The target is a self-protective colicin-like immunity protein from Alphaproteobacteria. Its site is a largely helical surface, with a nonpolar patch bordered by acidic side chains and an arginine-bearing loop.

Target sequence: MRMISEIEQLVERFVSGTDMSIESANEIEVALDDRFPDDDYVQQTVEMLAMYRPEGGEFLFDTGAMRQRLIETMKHLQKTA

Starting design, a 67-residue minibinder: QLNYSNLPGFPIEAIVSILYEFAFKGFEASDETIRSAERALKNREGNHAELAKSFLRRVKRKAARRQ

Modelled complex:
């Protein structure tokens, strides 16, 4: 299980554009899923990360959509902490 | 543990739904089901196939944790 500060670092790399790869999204997905299994908002983010592709597509989330969701997810976690 | 041995024979929308259930609804996929899904998705393209591949990746991760 990753610490919340490690999750923040992973998310910062993604939302800043430093690493928006599928591999980065998978790492964030696993960390959020493991740390917040009972948080419905976070679990929806986990599902979105599983449907992320940098190029997007029908039924998929692109970099812009995923960046916005991750920003809101981190705000959510700060409010429920 | 549910077992699907002929996923290549399913329409892609059914494969997406089946793998979503394994990925997010707590059903355990057998090794045979995972191999069948890999065969089913090897030559499939498009957004449904990408969804199914992403769900399969999660299914495989959960199966590896059980070992």
């Amino acid at each position: 299980m990753r610490m919340i500060s490690e999750i923040e670092q992973l998310v910062e790399r993604f939302v800043s554009g430093t690493d928006m790869s599928i591999e980065s999204a998978n790492e964030i997905e696993v960390a959020l899923d493991d740390r917040f299994p009972d948080d419905d908002y976070v679990q929806q983010t986990v599902e979105m990360l599983a449907m992320y592709r940098p190029e997007g597509g029908e039924f998929l989330f692109d970099t812009g959509a995923m960046r916005q969701r991750l920003i809101e997810t981190m705000k959510h976690l700060q409010k429920t902490a | 543990q549910l077992n699907y041995s002929n996923l290549p024979g399913f329409p892609i929308e059914a494969i997406v739904s089946i793998l979503y259930e394994f990925a997010f609804k707590g059903f355990e996929a057998s090794d045979e089901t995972i191999r069948s899904a890999e065969r089913a998705l090897k030559n499939r393209e498009g957004n449904h196939a990408e969804l199914a591949k992403s769900f399969l990746r999660r299914v495989k991760r959960k199966a590896a944790r059980r070992q």

The binder's third helix runs from the target's loop, around R53 and L60, across M51 to the acidic D33 and D34. Its first helix brings Y20 and F24 against target E47. All structures and changes in binding here are computed, and none has been checked by experiment.

The first variant changes binder E to V at position 50, S to V at 54, R to S at 57 and R to Q at 61. According to the structural model, binding falls sharply against the starting design, which remains the running best. No reliable pose emerges. The mutations remove the salt bridges from binder E50 to target R53 and from binder R61 to target D33, probably outweighing any relief of repulsion between binder R57 and target R53.

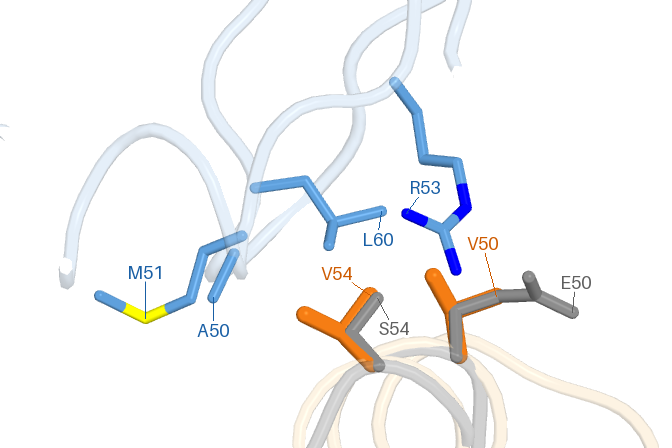
E to V at 50 and S to V at 54, overlaid on the earlier pose, with old side chains gray, new ones orange and target A50, M51, R53 and L60 blue. Each close-up shows one of several predicted models, with close polar atoms joined by dashes; some don't hold up in repeat predictions, and the text doesn't count them.

For S to L at position 54 alone, the prediction is much weakened binding. Serine hydrogen bonds to target R53 and the backbone of target A50. Leucine has no hydroxyl and may be too bulky here, although its placement is uncertain.

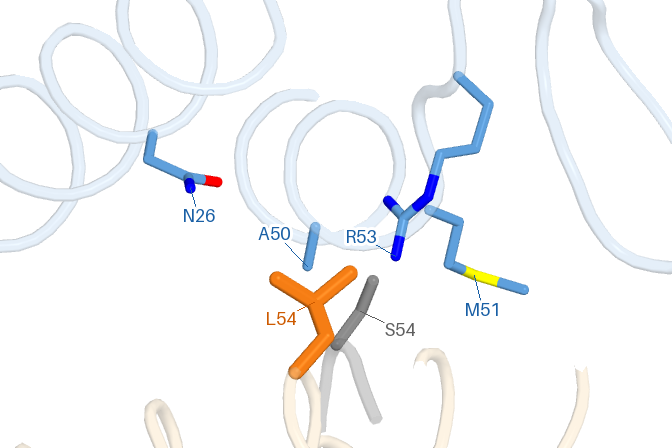
S to L at 54, with target N26, A50, M51 and R53.

The binder is next altered by K to R at position 62, and its predicted grip loosens. This third-helix lysine has no steady target contact, and the variant cannot be placed reliably, so the contacts do not explain the loss.

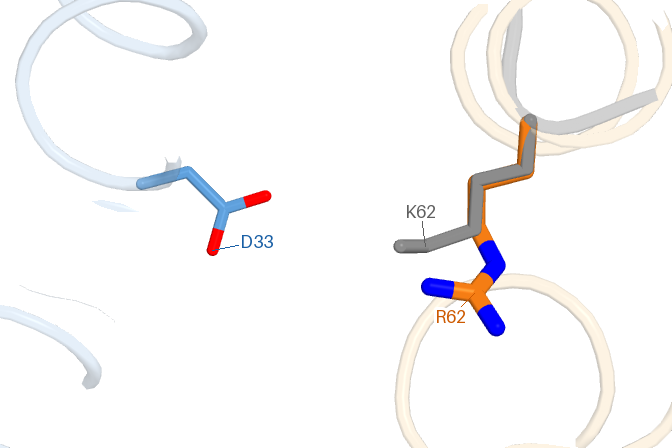
K to R at 62, overlaid on the earlier pose beside target D33.

Combining S to E at position 17, N to D at 47, E to Y at 50 and R to Y at 61 is predicted to be strongly favorable for binding. All four mutations carry forward in the new running best. Binder D47 keeps the asparagine's contacts with target L60 and the E58 backbone, and adds a salt bridge to R53 and packing against G57 and E58, despite the like charge of E58. Binder Y50 trades a salt bridge for packing against target I22, R53 and L60 and a hydrogen bond to the Y52 backbone. Aspartate thus seems to take over the charge pairing while the ring covers nonpolar surface.

Binder Y61 still rests on target V30 but loses the bridge to D33, which binder K62 now engages. Binder S54 loses its bond to target R53, and position 17 has no steady contact before or after. No single mutation can be given the credit.

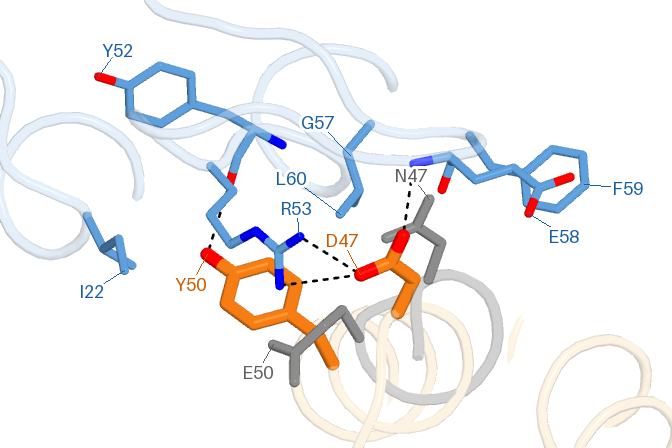
N to D at 47 and E to Y at 50, with target I22, Y52, R53 and G57 through L60.

A variant with F to M at position 24, Y to H at 50, F to L at 55 and R to Y at 65 is modelled as a much weaker binder. Its pose is unresolved. It gives up the phenylalanine rings lying against target E47, A50 and M51, shrinks the ring at 50 and removes the charge paired with target D34, any of which could matter.

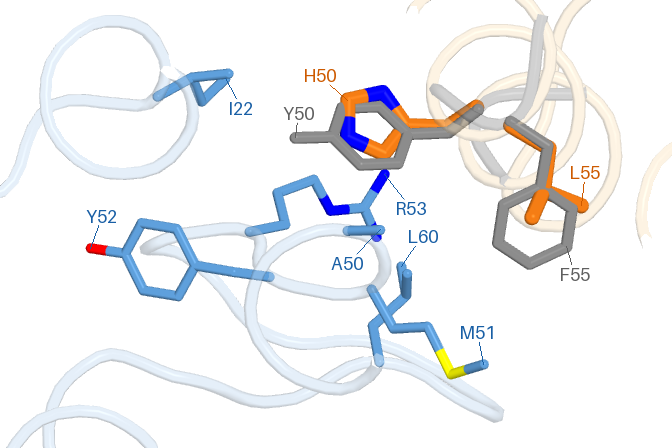
Y to H at 50 and F to L at 55, overlaid on the earlier pose near target I22, A50, M51 and R53.

After R to F at position 58, the predicted affinity is far lower. The arginine bridges target E29 and D33, which a neutral ring cannot do, and no dependable pose remains. This acidic patch probably needs a positive partner.

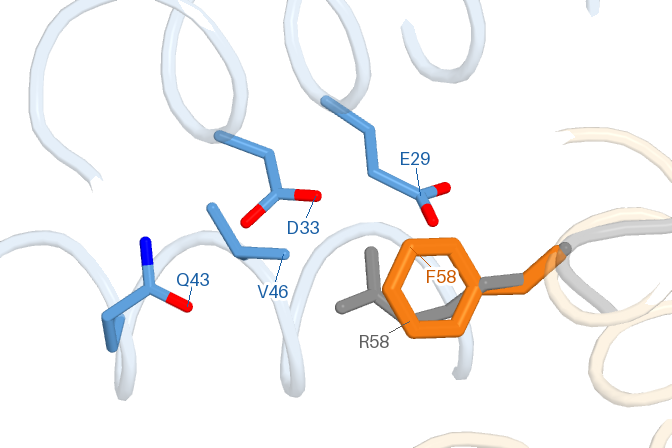
R to F at 58, overlaid on the earlier pose near target E29, D33, Q43 and V46.

According to the model, F to A at position 24, Y to W at 50, S to Q at 54 and R to K at 58 together greatly decrease binding. The new contacts are uncertain. Lysine keeps the charge facing target E29 and D33, but alanine removes the ring against target E47 and A50, and the larger residues at 50 and 54 may crowd the interface.

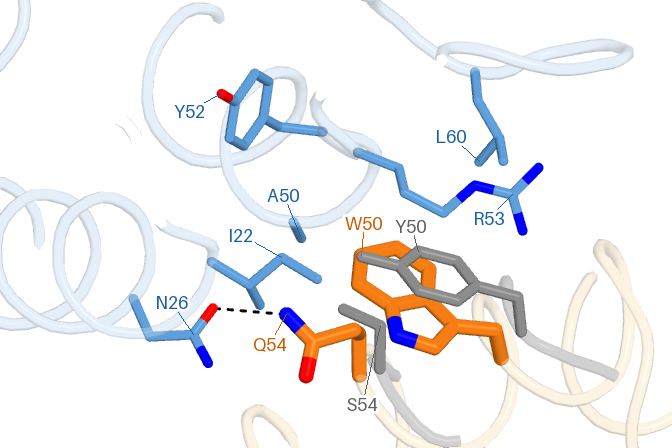
Y to W at 50 and S to Q at 54, with target I22, N26, A50, Y52, R53 and L60.

With F to L at position 55, R to L at 57, R to F at 58 and R to Q at 65, computed binding is much weaker than in the running best. No clear pose forms. The replaced side chains meet target N26, A50, M51 and the acidic patch, but the mutation at 58 is already damaging alone, so the others' cost is unknown.

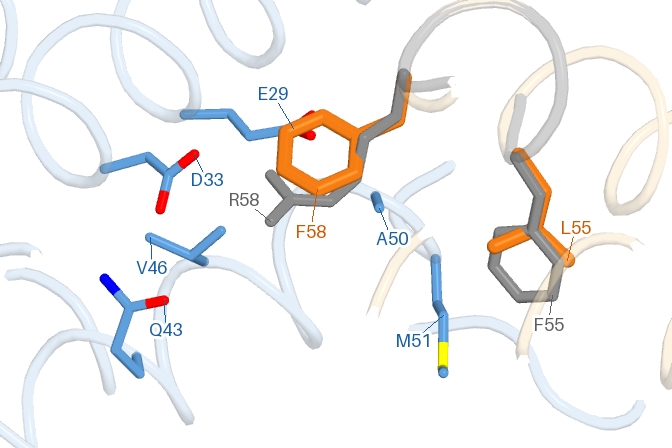
R to F at 58 and F to L at 55, overlaid on the earlier pose near target E29, D33, A50 and M51.

Altering the binder by Y to W at position 20, D to W at 47, R to D at 57 and R to Y at 65 greatly loosens its modelled grip. The complex is poorly defined. Target R53 and D34 lose their salt-bridge partners, and the new aspartate near target N26 may be repelled by neighboring acids.

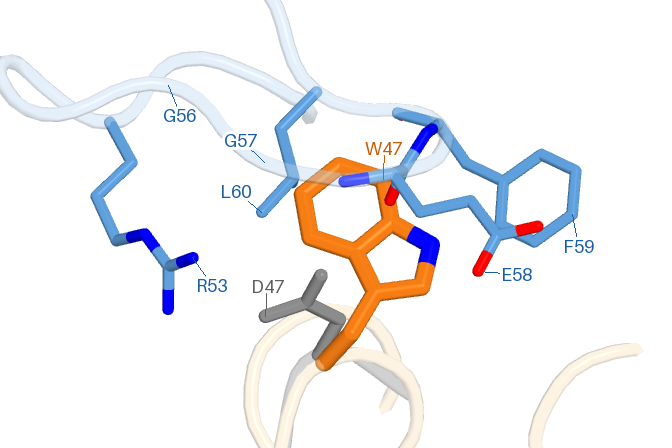
D to W at 47, overlaid on the earlier pose near target R53 and G56 through L60.

The predicted effect of Y to G at position 20 is strongly unfavorable. Tyrosine hydrogen bonds to target E47 and lies against E47 and M51. With glycine, the binder takes a different pose in which this position only grazes target Q44, suggesting that the tyrosine helps set the binder's orientation.

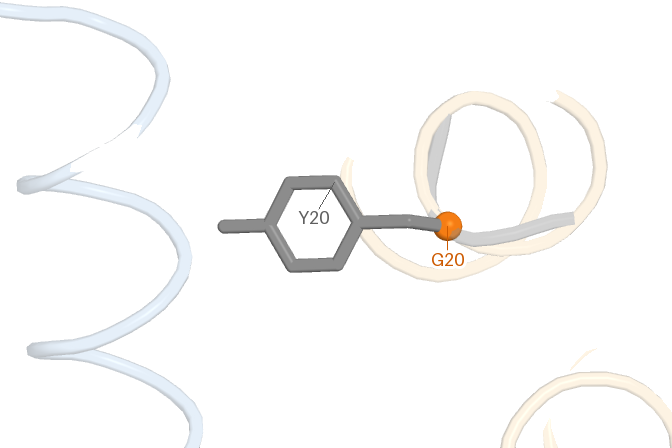
Y to G at 20, with the old binder overlaid on the new pose and no target residue near enough to draw.

The variant with F to E at position 24, modelled with the target, appears to be a much weaker binder. It has no trustworthy pose. Replacing a ring that rests on target E47 and A50 with a carboxylate plausibly costs packing and adds repulsion from E47.

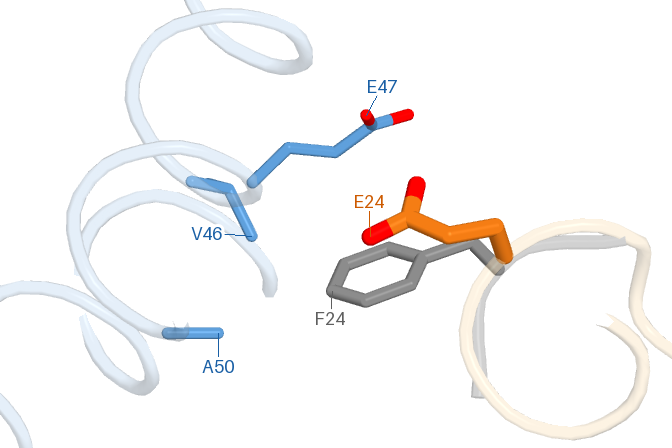
F to E at 24, overlaid on the earlier pose near target V46, E47 and A50.

After F to L at position 24, the expected affinity is also far lower, and the pose is again uncertain. Leucine is nonpolar, so repulsion cannot explain both results at this position. The size and flat face of the ring probably matter against target E47 and A50.

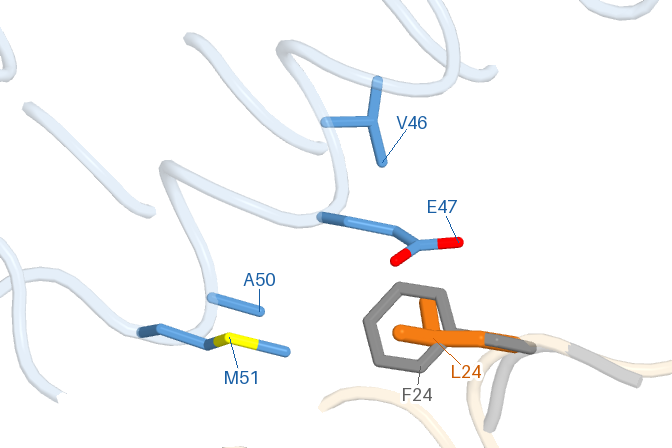
F to L at 24, overlaid on the earlier pose near target V46, E47, A50 and M51.

In the structural model, Y to E at position 20, F to Y at 24, D to L at 47 and K to G at 62 decrease binding steeply. The binder finds no convincing placement. Likely costs include an acid facing target E47 and the loss of salt bridges to target R53 and D33.

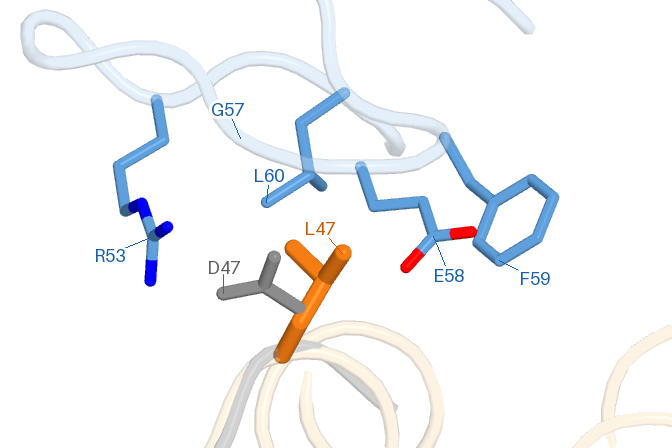
D to L at 47, overlaid on the earlier pose near target R53 and G57 through L60.

For D to R at position 47, H to N at 48, Y to L at 50 and F to L at 55, the prediction is greatly weakened binding. The new pose is unclear, but arginine would set a like charge beside target R53. The other mutations remove rings that lie against target F59, I22, L60 and M51.

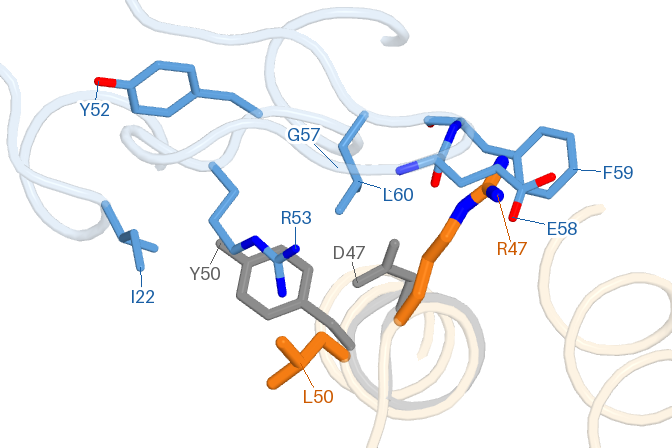
D to R at 47 and Y to L at 50, overlaid on the earlier pose near target I22, R53, F59 and L60.

The binder is altered by S to T at position 54, and its predicted grip tightens, making this the running best. Threonine keeps the hydrogen bond to the backbone of target A50, while binder F55 loses its packing on that residue, so the contacts do not explain the gain. The added methyl may fill a little space while preserving the hydroxyl that valine, leucine and glutamine lack.

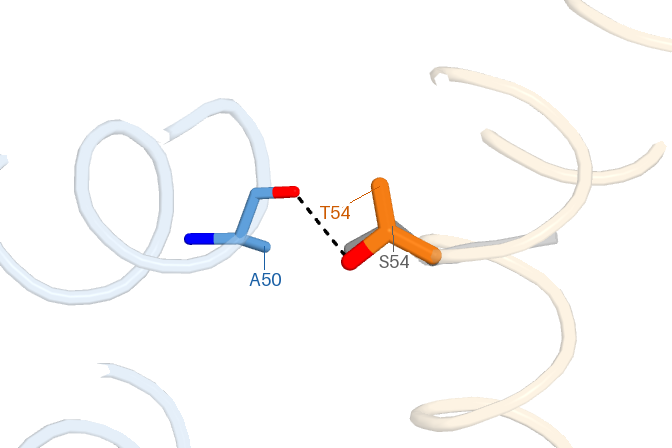
S to T at 54, with target A50.

Adding D to N at position 47, Y to A at 50, R to I at 57 and Y to M at 61 is computed to be strongly unfavorable for binding. No reliable pose results. In the running best, binder R57 hydrogen bonds to target N26 and pairs with E29, while binder Y61 rests on target V30 and hydrogen bonds to D34. The variant removes those polar groups, along with the charge and ring facing target R53, so the loss may have several causes.

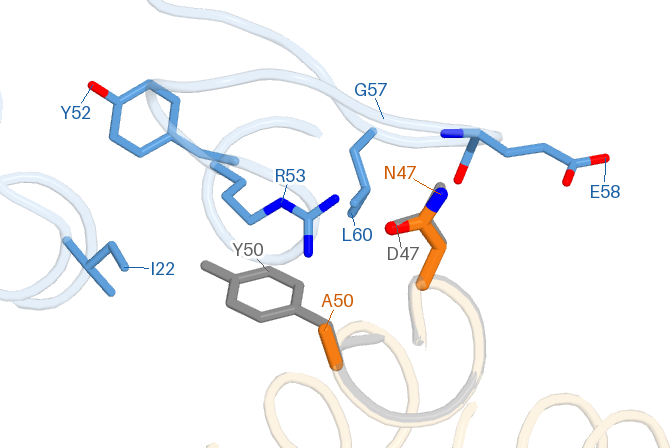
D to N at 47 and Y to A at 50, overlaid on the earlier pose near target I22, Y52, R53 and L60.

The best design overall carries S to E at position 17, N to D at 47, E to Y at 50, S to T at 54 and R to Y at 61. It is predicted to bind far better than the starting design, and its interface is modelled with confidence.

Final sequence: QLNYSNLPGFPIEAIVEILYEFAFKGFEASDETIRSAERALKNREGDHAYLAKTFLRRVKYKAARRQ

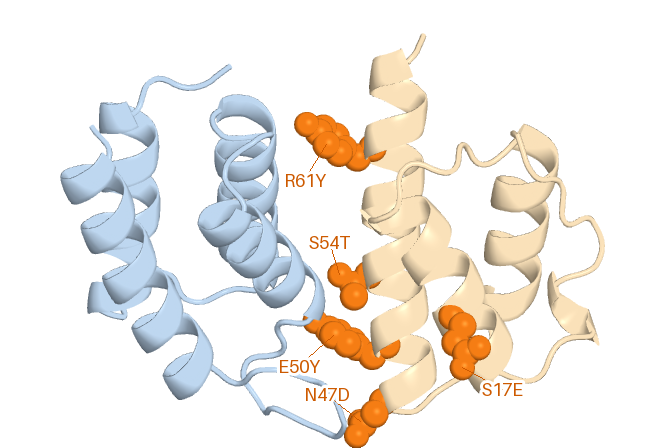
The whole final complex, with the target pale blue, the binder pale orange and side chains that differ from the start as orange spheres.

The predictions favor a binder that matches each part of this site. At the target's loop, they favor an acid at binder position 47 to pair with target R53, a tyrosine at 50 covering target I22 and L60, and binder H48 against target F59, though these preferences rest on combined mutations. Around target E47, A50 and M51, they favor the binder's aromatic Y20 and F24 and a small hydroxyl side chain at 54, preferably threonine, with binder L51 and F55 supplying nonpolar packing. Along target E29, D33 and D34, they favor positive charge, most clearly binder R58, accompanied by R57, K62 and R65, with Y61 over target V30.

The predictions argue against losing the ring at 20 or 24, even for leucine at 24, against a bulky residue at 54, and against removing the charge at 58. Even the conservative K to R at 62 fares worse in the starting design, so similar chemistry does not guarantee a harmless mutation.